# Side-chain substitutions in a minibinder against SCL30A

The binder covers an exposed β-strand edge and the neighboring helix on the serine/arginine-rich SC35-like splicing factor SCL30A from the Culex pipiens complex. Such a surface offers backbone groups for strand pairing, along with side chains to pack against.

The target sequence, which may be one domain of the protein: MNKSTSKNAPKAIFITNLHDSTSFLDLHLEFSRFGAIQSGTIALKMTETKGHQIGYGCLVFDDPAAAAKAKAEMDGFVYRGKPMVIGFERPSADWSN

The starting minibinder, 86 residues long: GSLTVKNEIVKVDGKYIVASILPVKYYDEEEGAPVYIRKEKFMVLKTEEEAKKLKDKVEKRIKDLKKEYGKDFPKALIKNPFSLMD

Structure prediction before any mutation:
Amino acid sequence: MNKSTSKNAPKAIFITNLHDSTSFLDLHLEFSRFGAIQSGTIALKMTETKGHQIGYGCLVFDDPAAAAKAKAEMDGFVYRGKPMVIGFERPSADWSN
Amino acid sequence: GSLTVKNEIVKVDGKYIVASILPVKYYDEEEGAPVYIRKEKFMVLKTEEEAKKLKDKVEKRIKDLKKEYGKDFPKALIKNPFSLMD
Repeated sequence: MNKSTSKNAPKAIFITNLHDSTSFLDLHLEFSRFGAIQSGTIALKMTETKGHQIGYGCLVFDDPAAAAKAKAEMDGFVYRGKPMVIGFERPSADWSN
Repeated sequence: GSLTVKNEIVKVDGKYIVASILPVKYYDEEEGAPVYIRKEKFMVLKTEEEAKKLKDKVEKRIKDLKKEYGKDFPKALIKNPFSLMD
């Protein structure tokens, strides 16, 4: 007897381990097939001492069904040599600040 | 230093994407080194007219923020980020 207690299904996905060459157009091209995209963000962080690069993305869809499909299909998908990690919650980030 | 923000409109599949590209550099006390961040924020709009209005609004917000913060503008965006496209 399992009932979904759902409710505010997320319209956004959060992508980590994103290749550092990725642009907003790249994300739109790769993800718009799941549904209309309303907006998004990409952030790349690099420290001078290592050239360490961290790529993060967020996409907001018009429809939460599109966000769910996108996560189901693209989580773990290797994009430009890096497997994307996709979730519904904003990652706590060393990149903030 | 100067901060070069790029604001673009790109037509894709009959829609218009308005994007701001923000190269940000600041000194991180915990890492003991400069940190470089490039942020891109975008919205997808149905018409070119909406896209141009949003781009103009973003450019005005950037101008206002530069006036308020002067050379601290890039650091202010990191510490107290304003949505440029809200």

All structures and outcomes here are computed rather than measured, with each effect judged by comparing predicted interfaces.

In the starting model, the binder's third strand, from Pro34 to Val44, runs antiparallel to the target segment from Gln38 to Glu48. Binder Val10, Ile17 and Ala19, on the first two strands, meet the target helix carrying Phe24, Leu25 and His28. Each variant makes one substitution in the binder and is compared with its parent, the best design so far.

## The third strand and its neighbors

Phe42→Gln is strongly disfavored by the calculation. In the parent, this third-strand ring lies among target Phe24, Ile37, Ser39, Gly40 and Leu59, while its backbone pairs with Gly40. The variant cannot be placed reliably on the target, so its contacts are unknown. A flexible, polar amide is probably a poor replacement for a ring in this largely hydrophobic site.

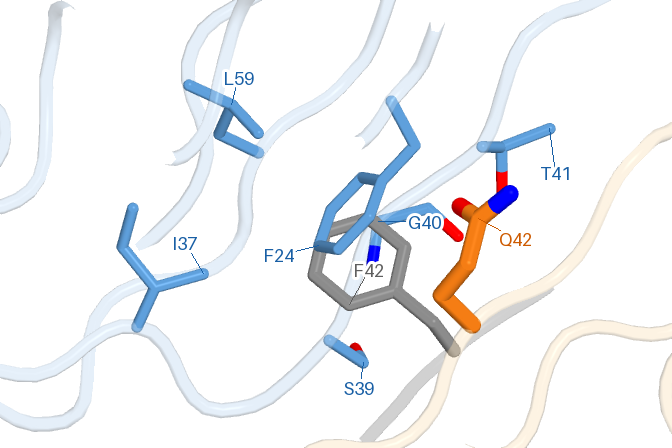
Phe42→Gln, with the old side chain in gray, the new one in orange, and target residues including Phe24, Ile37 and Leu59 in blue. The close-ups each come from a single predicted structure, whose polar contacts are dashed; the description keeps to bonds found in a majority of the models.

Glu40→Lys is predicted to bind far more weakly. Backbone pairing with target Ile42 survives, but the hydrogen bond to the backbone of target Phe24 disappears, and binder Pro34 and Ile37 lose contacts farther along the strand. Phe24 sits at the start of a helix, where exposed amide groups and a partial positive charge may make lysine unwelcome.

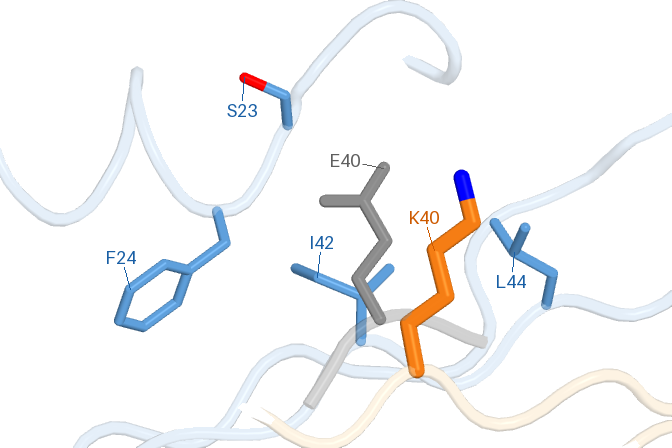
Glu40→Lys beside target Ser23, Phe24, Ile42 and Leu44.

For Met43→Lys, the predicted effect is neutral. Either side chain only grazes target Gln38 and Ser39, which suggests that this position can accept a charge. Contacts shift elsewhere, including a new salt bridge between binder Lys25 and target Glu48, without a net benefit.

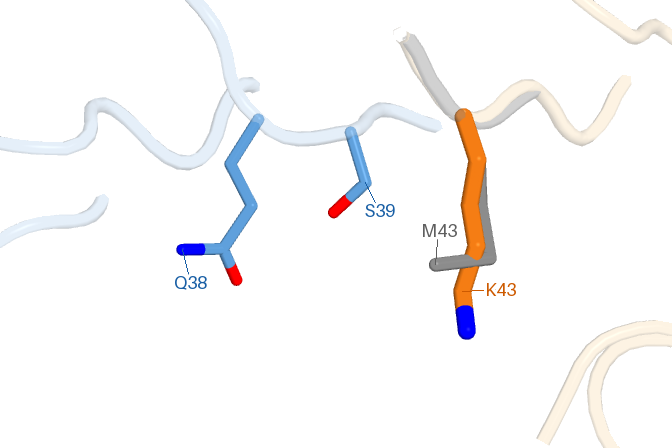
Met43→Lys near target Gln38 and Ser39.

Tyr26→Leu, on the second strand, leaves the prediction essentially unchanged. Tyrosine only brushes target Lys45, and leucine finds no consistent partner, so the ring appears to contribute little to the interface.

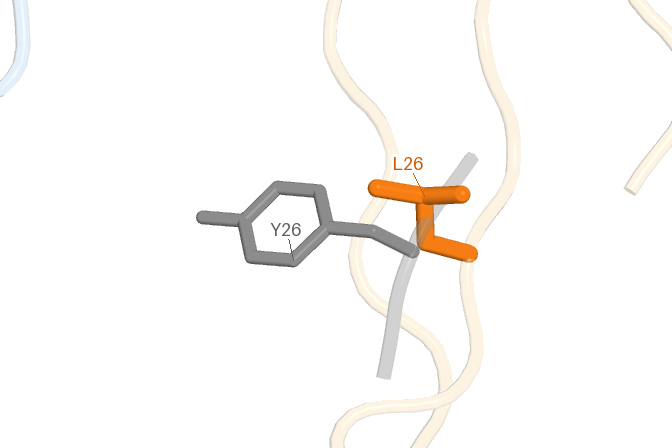
Tyr26→Leu, with the parent overlaid on the new pose and no target residue close enough to draw.

Phe42→Tyr is predicted to bind about as tightly as the parent. The ring keeps most of its packing, including target Phe24 and Leu59, and gives up target Ile37 while gaining packing and a hydrogen bond with target His28. The site seems to accommodate a hydroxyl, but a new hydrogen bond may only repay the cost of taking that group out of water.

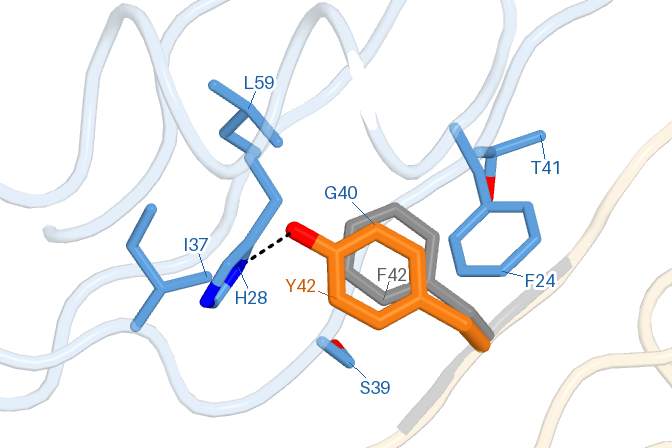
Phe42→Tyr among target Phe24, His28, Ile37 and Leu59.

Pro34→Leu is expected neither to help nor to hurt. At this end of the third strand, both residues rest against target Glu48 and make a backbone hydrogen bond with it, an arrangement that apparently does not need proline's rigidity. The starting design is still the parent.

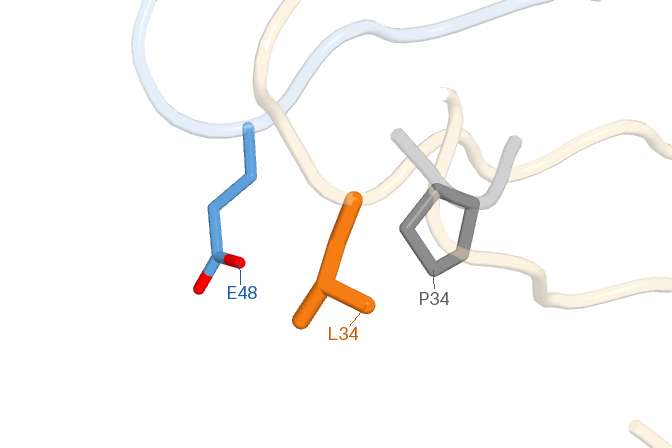
Pro34→Leu beside target Glu48, with the parent overlaid on the new pose.

Lys39→Phe is predicted to bind more tightly and becomes the new parent. Lysine makes only glancing contact with target Ile42, Ala43 and Trp95, whereas phenylalanine settles against Ala43 and Trp95. A flat, nonpolar ring probably covers their methyl and indole groups better than a flexible, charged chain does.

The surroundings adjust too. Binder Ile21 reaches target Phe24, and binder Arg38 bonds to the backbone of target Thr22. Meanwhile, binder Val10 leaves target Leu25, and binder Pro34 loses its backbone bond to target Glu48.

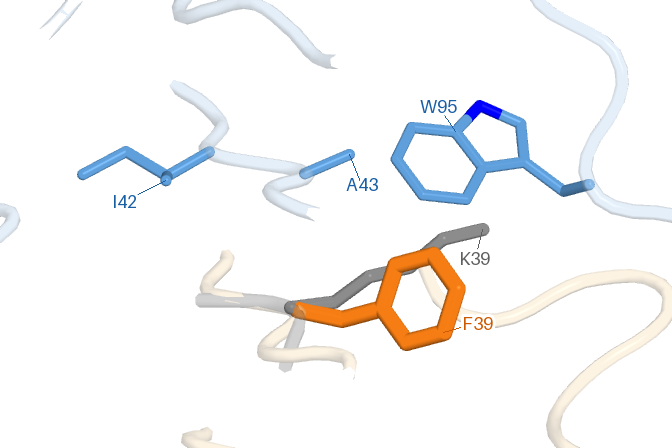
Lys39→Phe with target Ile42, Ala43 and Trp95.

## The target helix and the flanking loops

Ile17→Phe, made in the Phe39 parent, has a negative predicted effect. Both side chains reach from the second strand to target Phe24 and His28. In the variant, however, binder Ile21 loses target Phe24 and binder Val44 loses target Ile37, suggesting that the larger ring disturbs the fit of other residues.

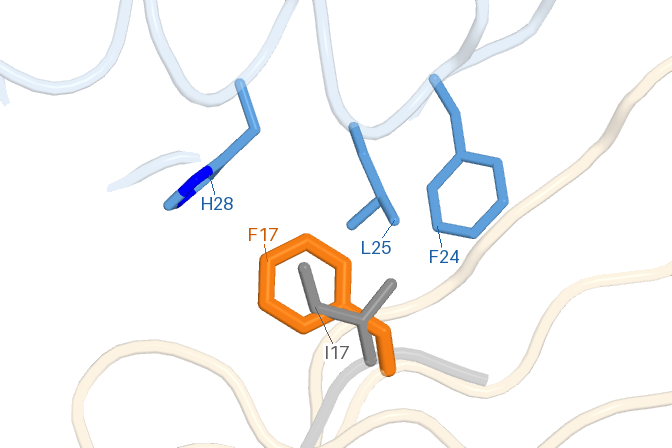
Ile17→Phe facing target Phe24, Leu25 and His28.

The calculation is indifferent to Glu31→Asp, in a binder loop. The shorter acid trades packing against target Thr47 for a hydrogen bond to target Thr49, and binder Asp28 gains a salt bridge to target Lys50. Polar contacts at the rim compete with water, which may explain why the exchange matters so little.

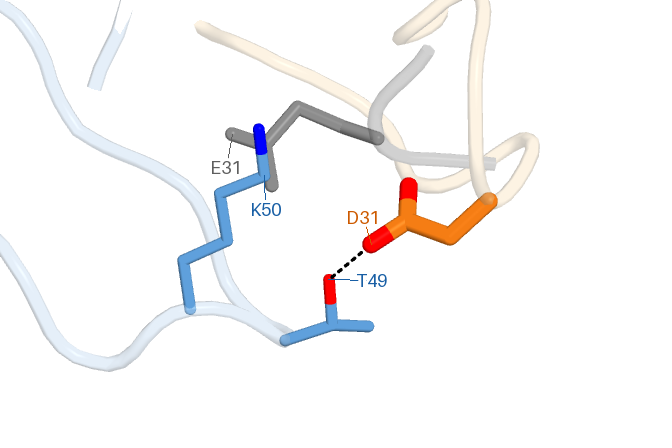
Glu31→Asp near target Thr49 and Lys50, with the parent overlaid on the new pose.

Ala19→Asp is expected to hurt greatly. On the second strand, alanine's methyl group fits against target Phe24, while aspartate hardly engages that ring. Binder Ile17 also loses target His28, and binder Ile21 loses Phe24. A carboxylate probably disrupts this nonpolar patch, and new contacts made by binder Lys41 and Phe82 do not compensate.

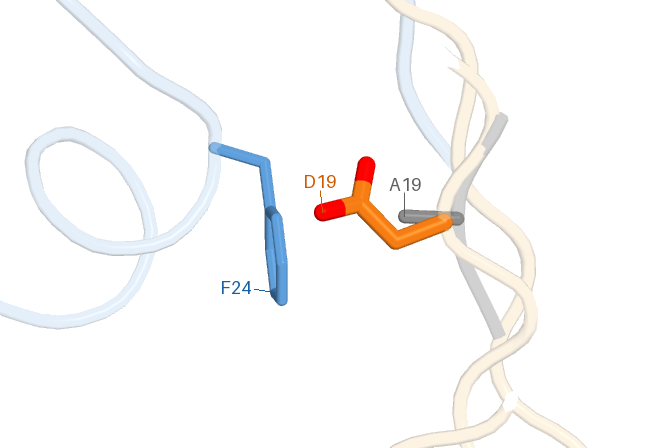
Ala19→Asp next to target Phe24.

With Glu40→Arg, the predicted effect is strongly negative. The parent's glutamate lies against target Ser23 and Ile42 and bonds to the backbone of target Phe24, but the variant yields no dependable model of the complex. Together with the lysine result, this suggests that a long, positively charged side chain is ill suited to the start of the target helix.

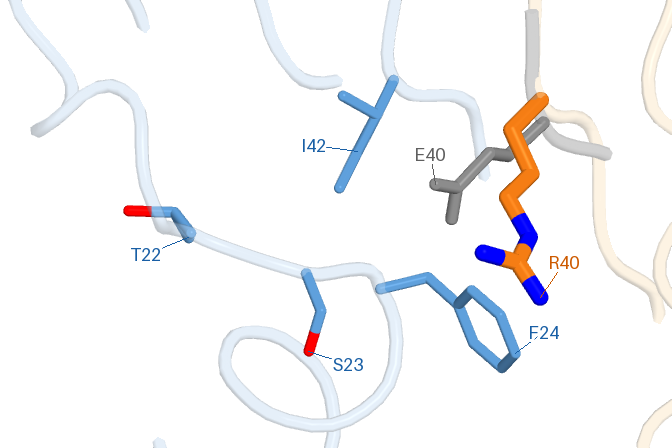
Glu40→Arg with target Thr22, Ser23, Phe24 and Ile42.

Arg38→Trp is predicted to bind more weakly. Arginine reaches from the third strand to hydrogen-bond with the backbone of target Asp20 and Thr22. Tryptophan keeps the strand pairing with target Leu44 and adds packing there, but makes neither bond to the loop, and binder Ile21 and Lys41 lose contacts as well. The loop's carbonyls probably suit arginine's long reach and multiple donors better than a rigid indole.

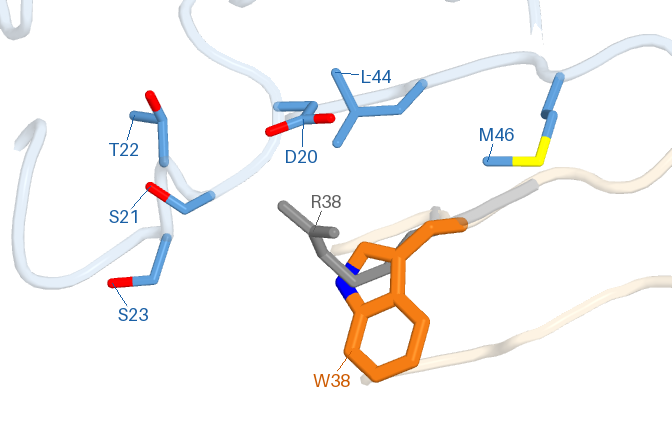
Arg38→Trp near target Asp20, Thr22, Leu44 and Met46.

The calculation disfavors Phe42→Trp. The indole still meets target Phe24, Gly40 and Leu59, but exchanges target Ile37 and Ser39 for Leu27, Thr41 and Ile42. Next door, binder Lys41 loses its packing against target Thr41. Given that tyrosine is tolerated, the site seems best shaped for a single six-membered ring. The parent still carries only Lys39→Phe.

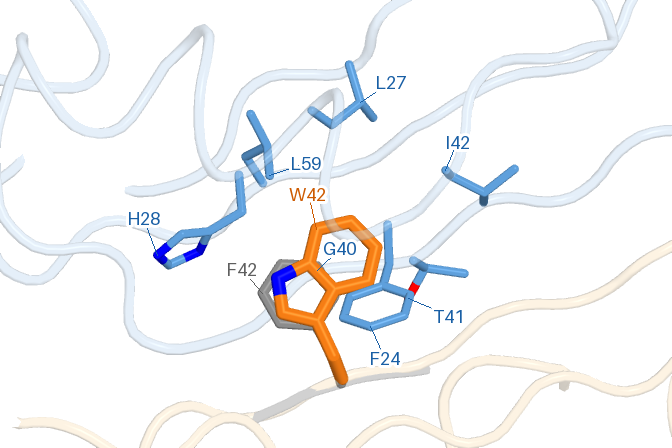
Phe42→Trp among target Phe24, Leu27, Thr41, Ile42 and Leu59.

## The periphery and the paired strands

Pro81→Phe, in the binder's second helix, is favored by the calculation and joins Phe39 in the parent. Neither residue makes lasting contact with the target, so the contacts do not explain the gain. Replacing proline might ease the helix's geometry or alter packing within the binder, but that is conjecture.

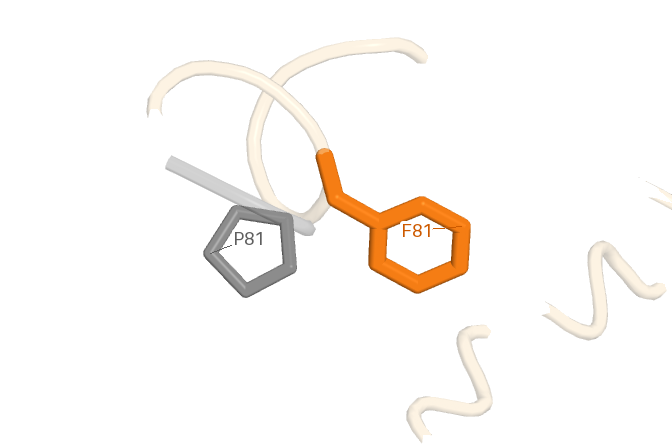
Pro81→Phe, with no target residue close enough to draw.

Tyr36→Phe makes no appreciable difference to predicted binding. Removing the hydroxyl costs a hydrogen bond to target Glu48 and the packing against target Met46 and Glu48, while the backbone bond to Met46 remains. Binder Glu31 gains a hydrogen bond to target Thr49. Either the lost contacts are worth little or the new one offsets them.

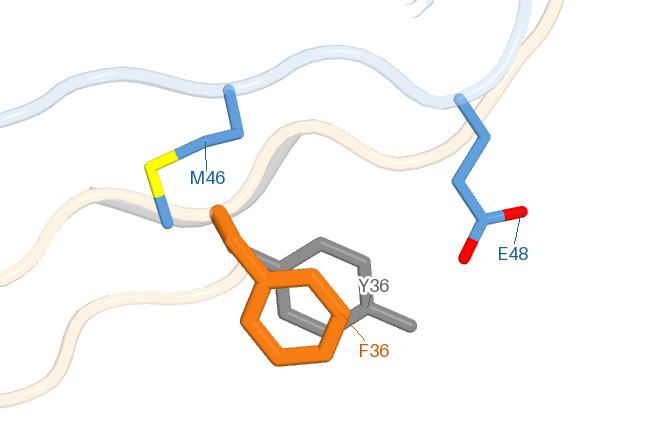
Tyr36→Phe beside target Met46 and Glu48.

Tyr26→Arg is neither favored nor disfavored. A faint contact with target Lys45 gives way to similarly faint ones with target Trp95 and Asn97. Aromatic, aliphatic and charged residues fare alike here, as might be expected on the fringe of an interface.

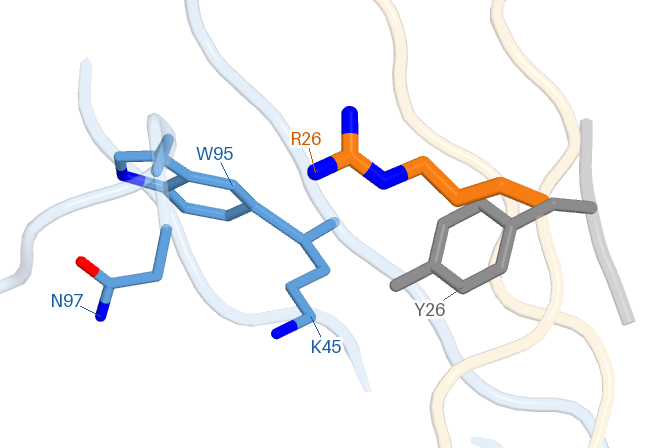
Tyr26→Arg with target Lys45, Trp95 and Asn97.

Ile37→Pro, in the binder's third strand, is expected to hurt. Isoleucine lies along target Lys45, whereas proline only skims target Leu44 and Lys45. A new contact between binder Phe82 and target Ala43 does not make up for it. Besides offering less packing, proline restricts the backbone and lacks an amide hydrogen, so it may strain the strand.

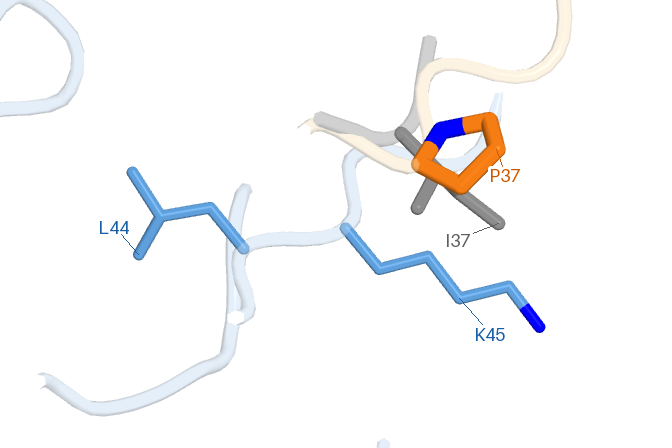
Ile37→Pro opposite target Leu44 and Lys45.

Glu40→Ile is predicted to bind about as well as the parent and is not carried forward. Isoleucine keeps both packing and backbone pairing with target Ile42, and rests against target Phe24 instead of hydrogen-bonding to it. Binder Val10 also reaches Phe24, while binder Arg38 loses its bond to target Thr22. Nonpolar packing can apparently replace glutamate's hydrogen bond, so the loss of that bond alone is unlikely to explain the lysine and arginine results.

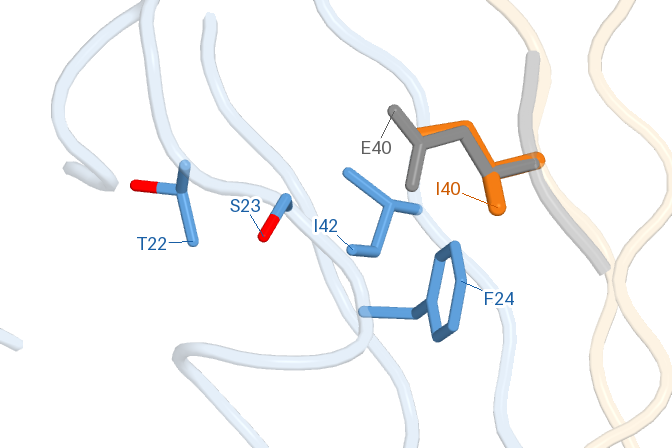
Glu40→Ile beside target Thr22, Ser23, Phe24 and Ile42.

## The interface as a whole

The best design carries Lys39→Phe and Pro81→Phe. Its interface is modelled with confidence, and it is predicted to bind far more tightly than the starting design.

Its sequence: GSLTVKNEIVKVDGKYIVASILPVKYYDEEEGAPVYIRFEKFMVLKTEEEAKKLKDKVEKRIKDLKKEYGKDFPKALIKNFFSLMD

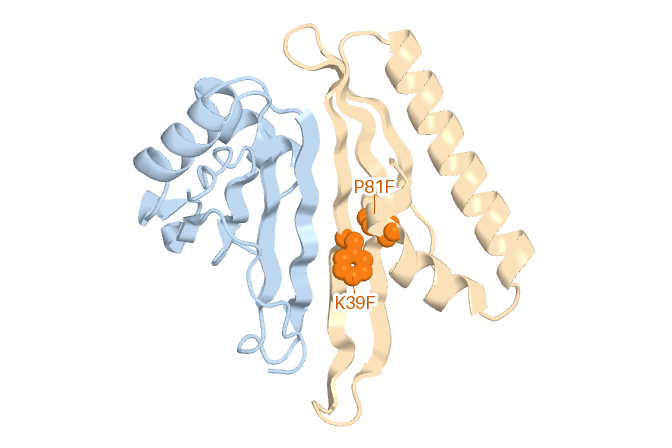
The final complex, with the target in pale blue, the binder in pale orange, and the side chains that differ from the start as orange spheres.

Against this target, the predictions favor a binder strand that pairs with the backbone of target Gln38, Gly40, Ile42, Leu44, Met46 and Glu48, with well-matched side chains along its middle. Binder position 42 does best with phenylalanine or tyrosine against target Phe24 and Leu59. Position 39 benefits from phenylalanine over target Ala43 and Trp95, and position 38 prefers arginine, which reaches the backbone of the target loop. Position 40 accepts glutamate or isoleucine, and isoleucine at 37 supplies packing against target Lys45.

Facing the target helix, the predictions favor keeping compact nonpolar residues, as in binder Ile17 and Ala19. They also prefer phenylalanine to proline at binder position 81, for reasons the contacts leave open. Binder positions 26, 31, 34, 36 and 43 tolerate the substitutions tried without gaining from them.

The binder changes most to avoid, by these calculations, are a positive charge at 40, aspartate at 19 and glutamine at 42. Smaller but clear predicted penalties come with proline at 37 and with bulky rings where they seem not to fit: phenylalanine at 17 and tryptophan at 38 or 42.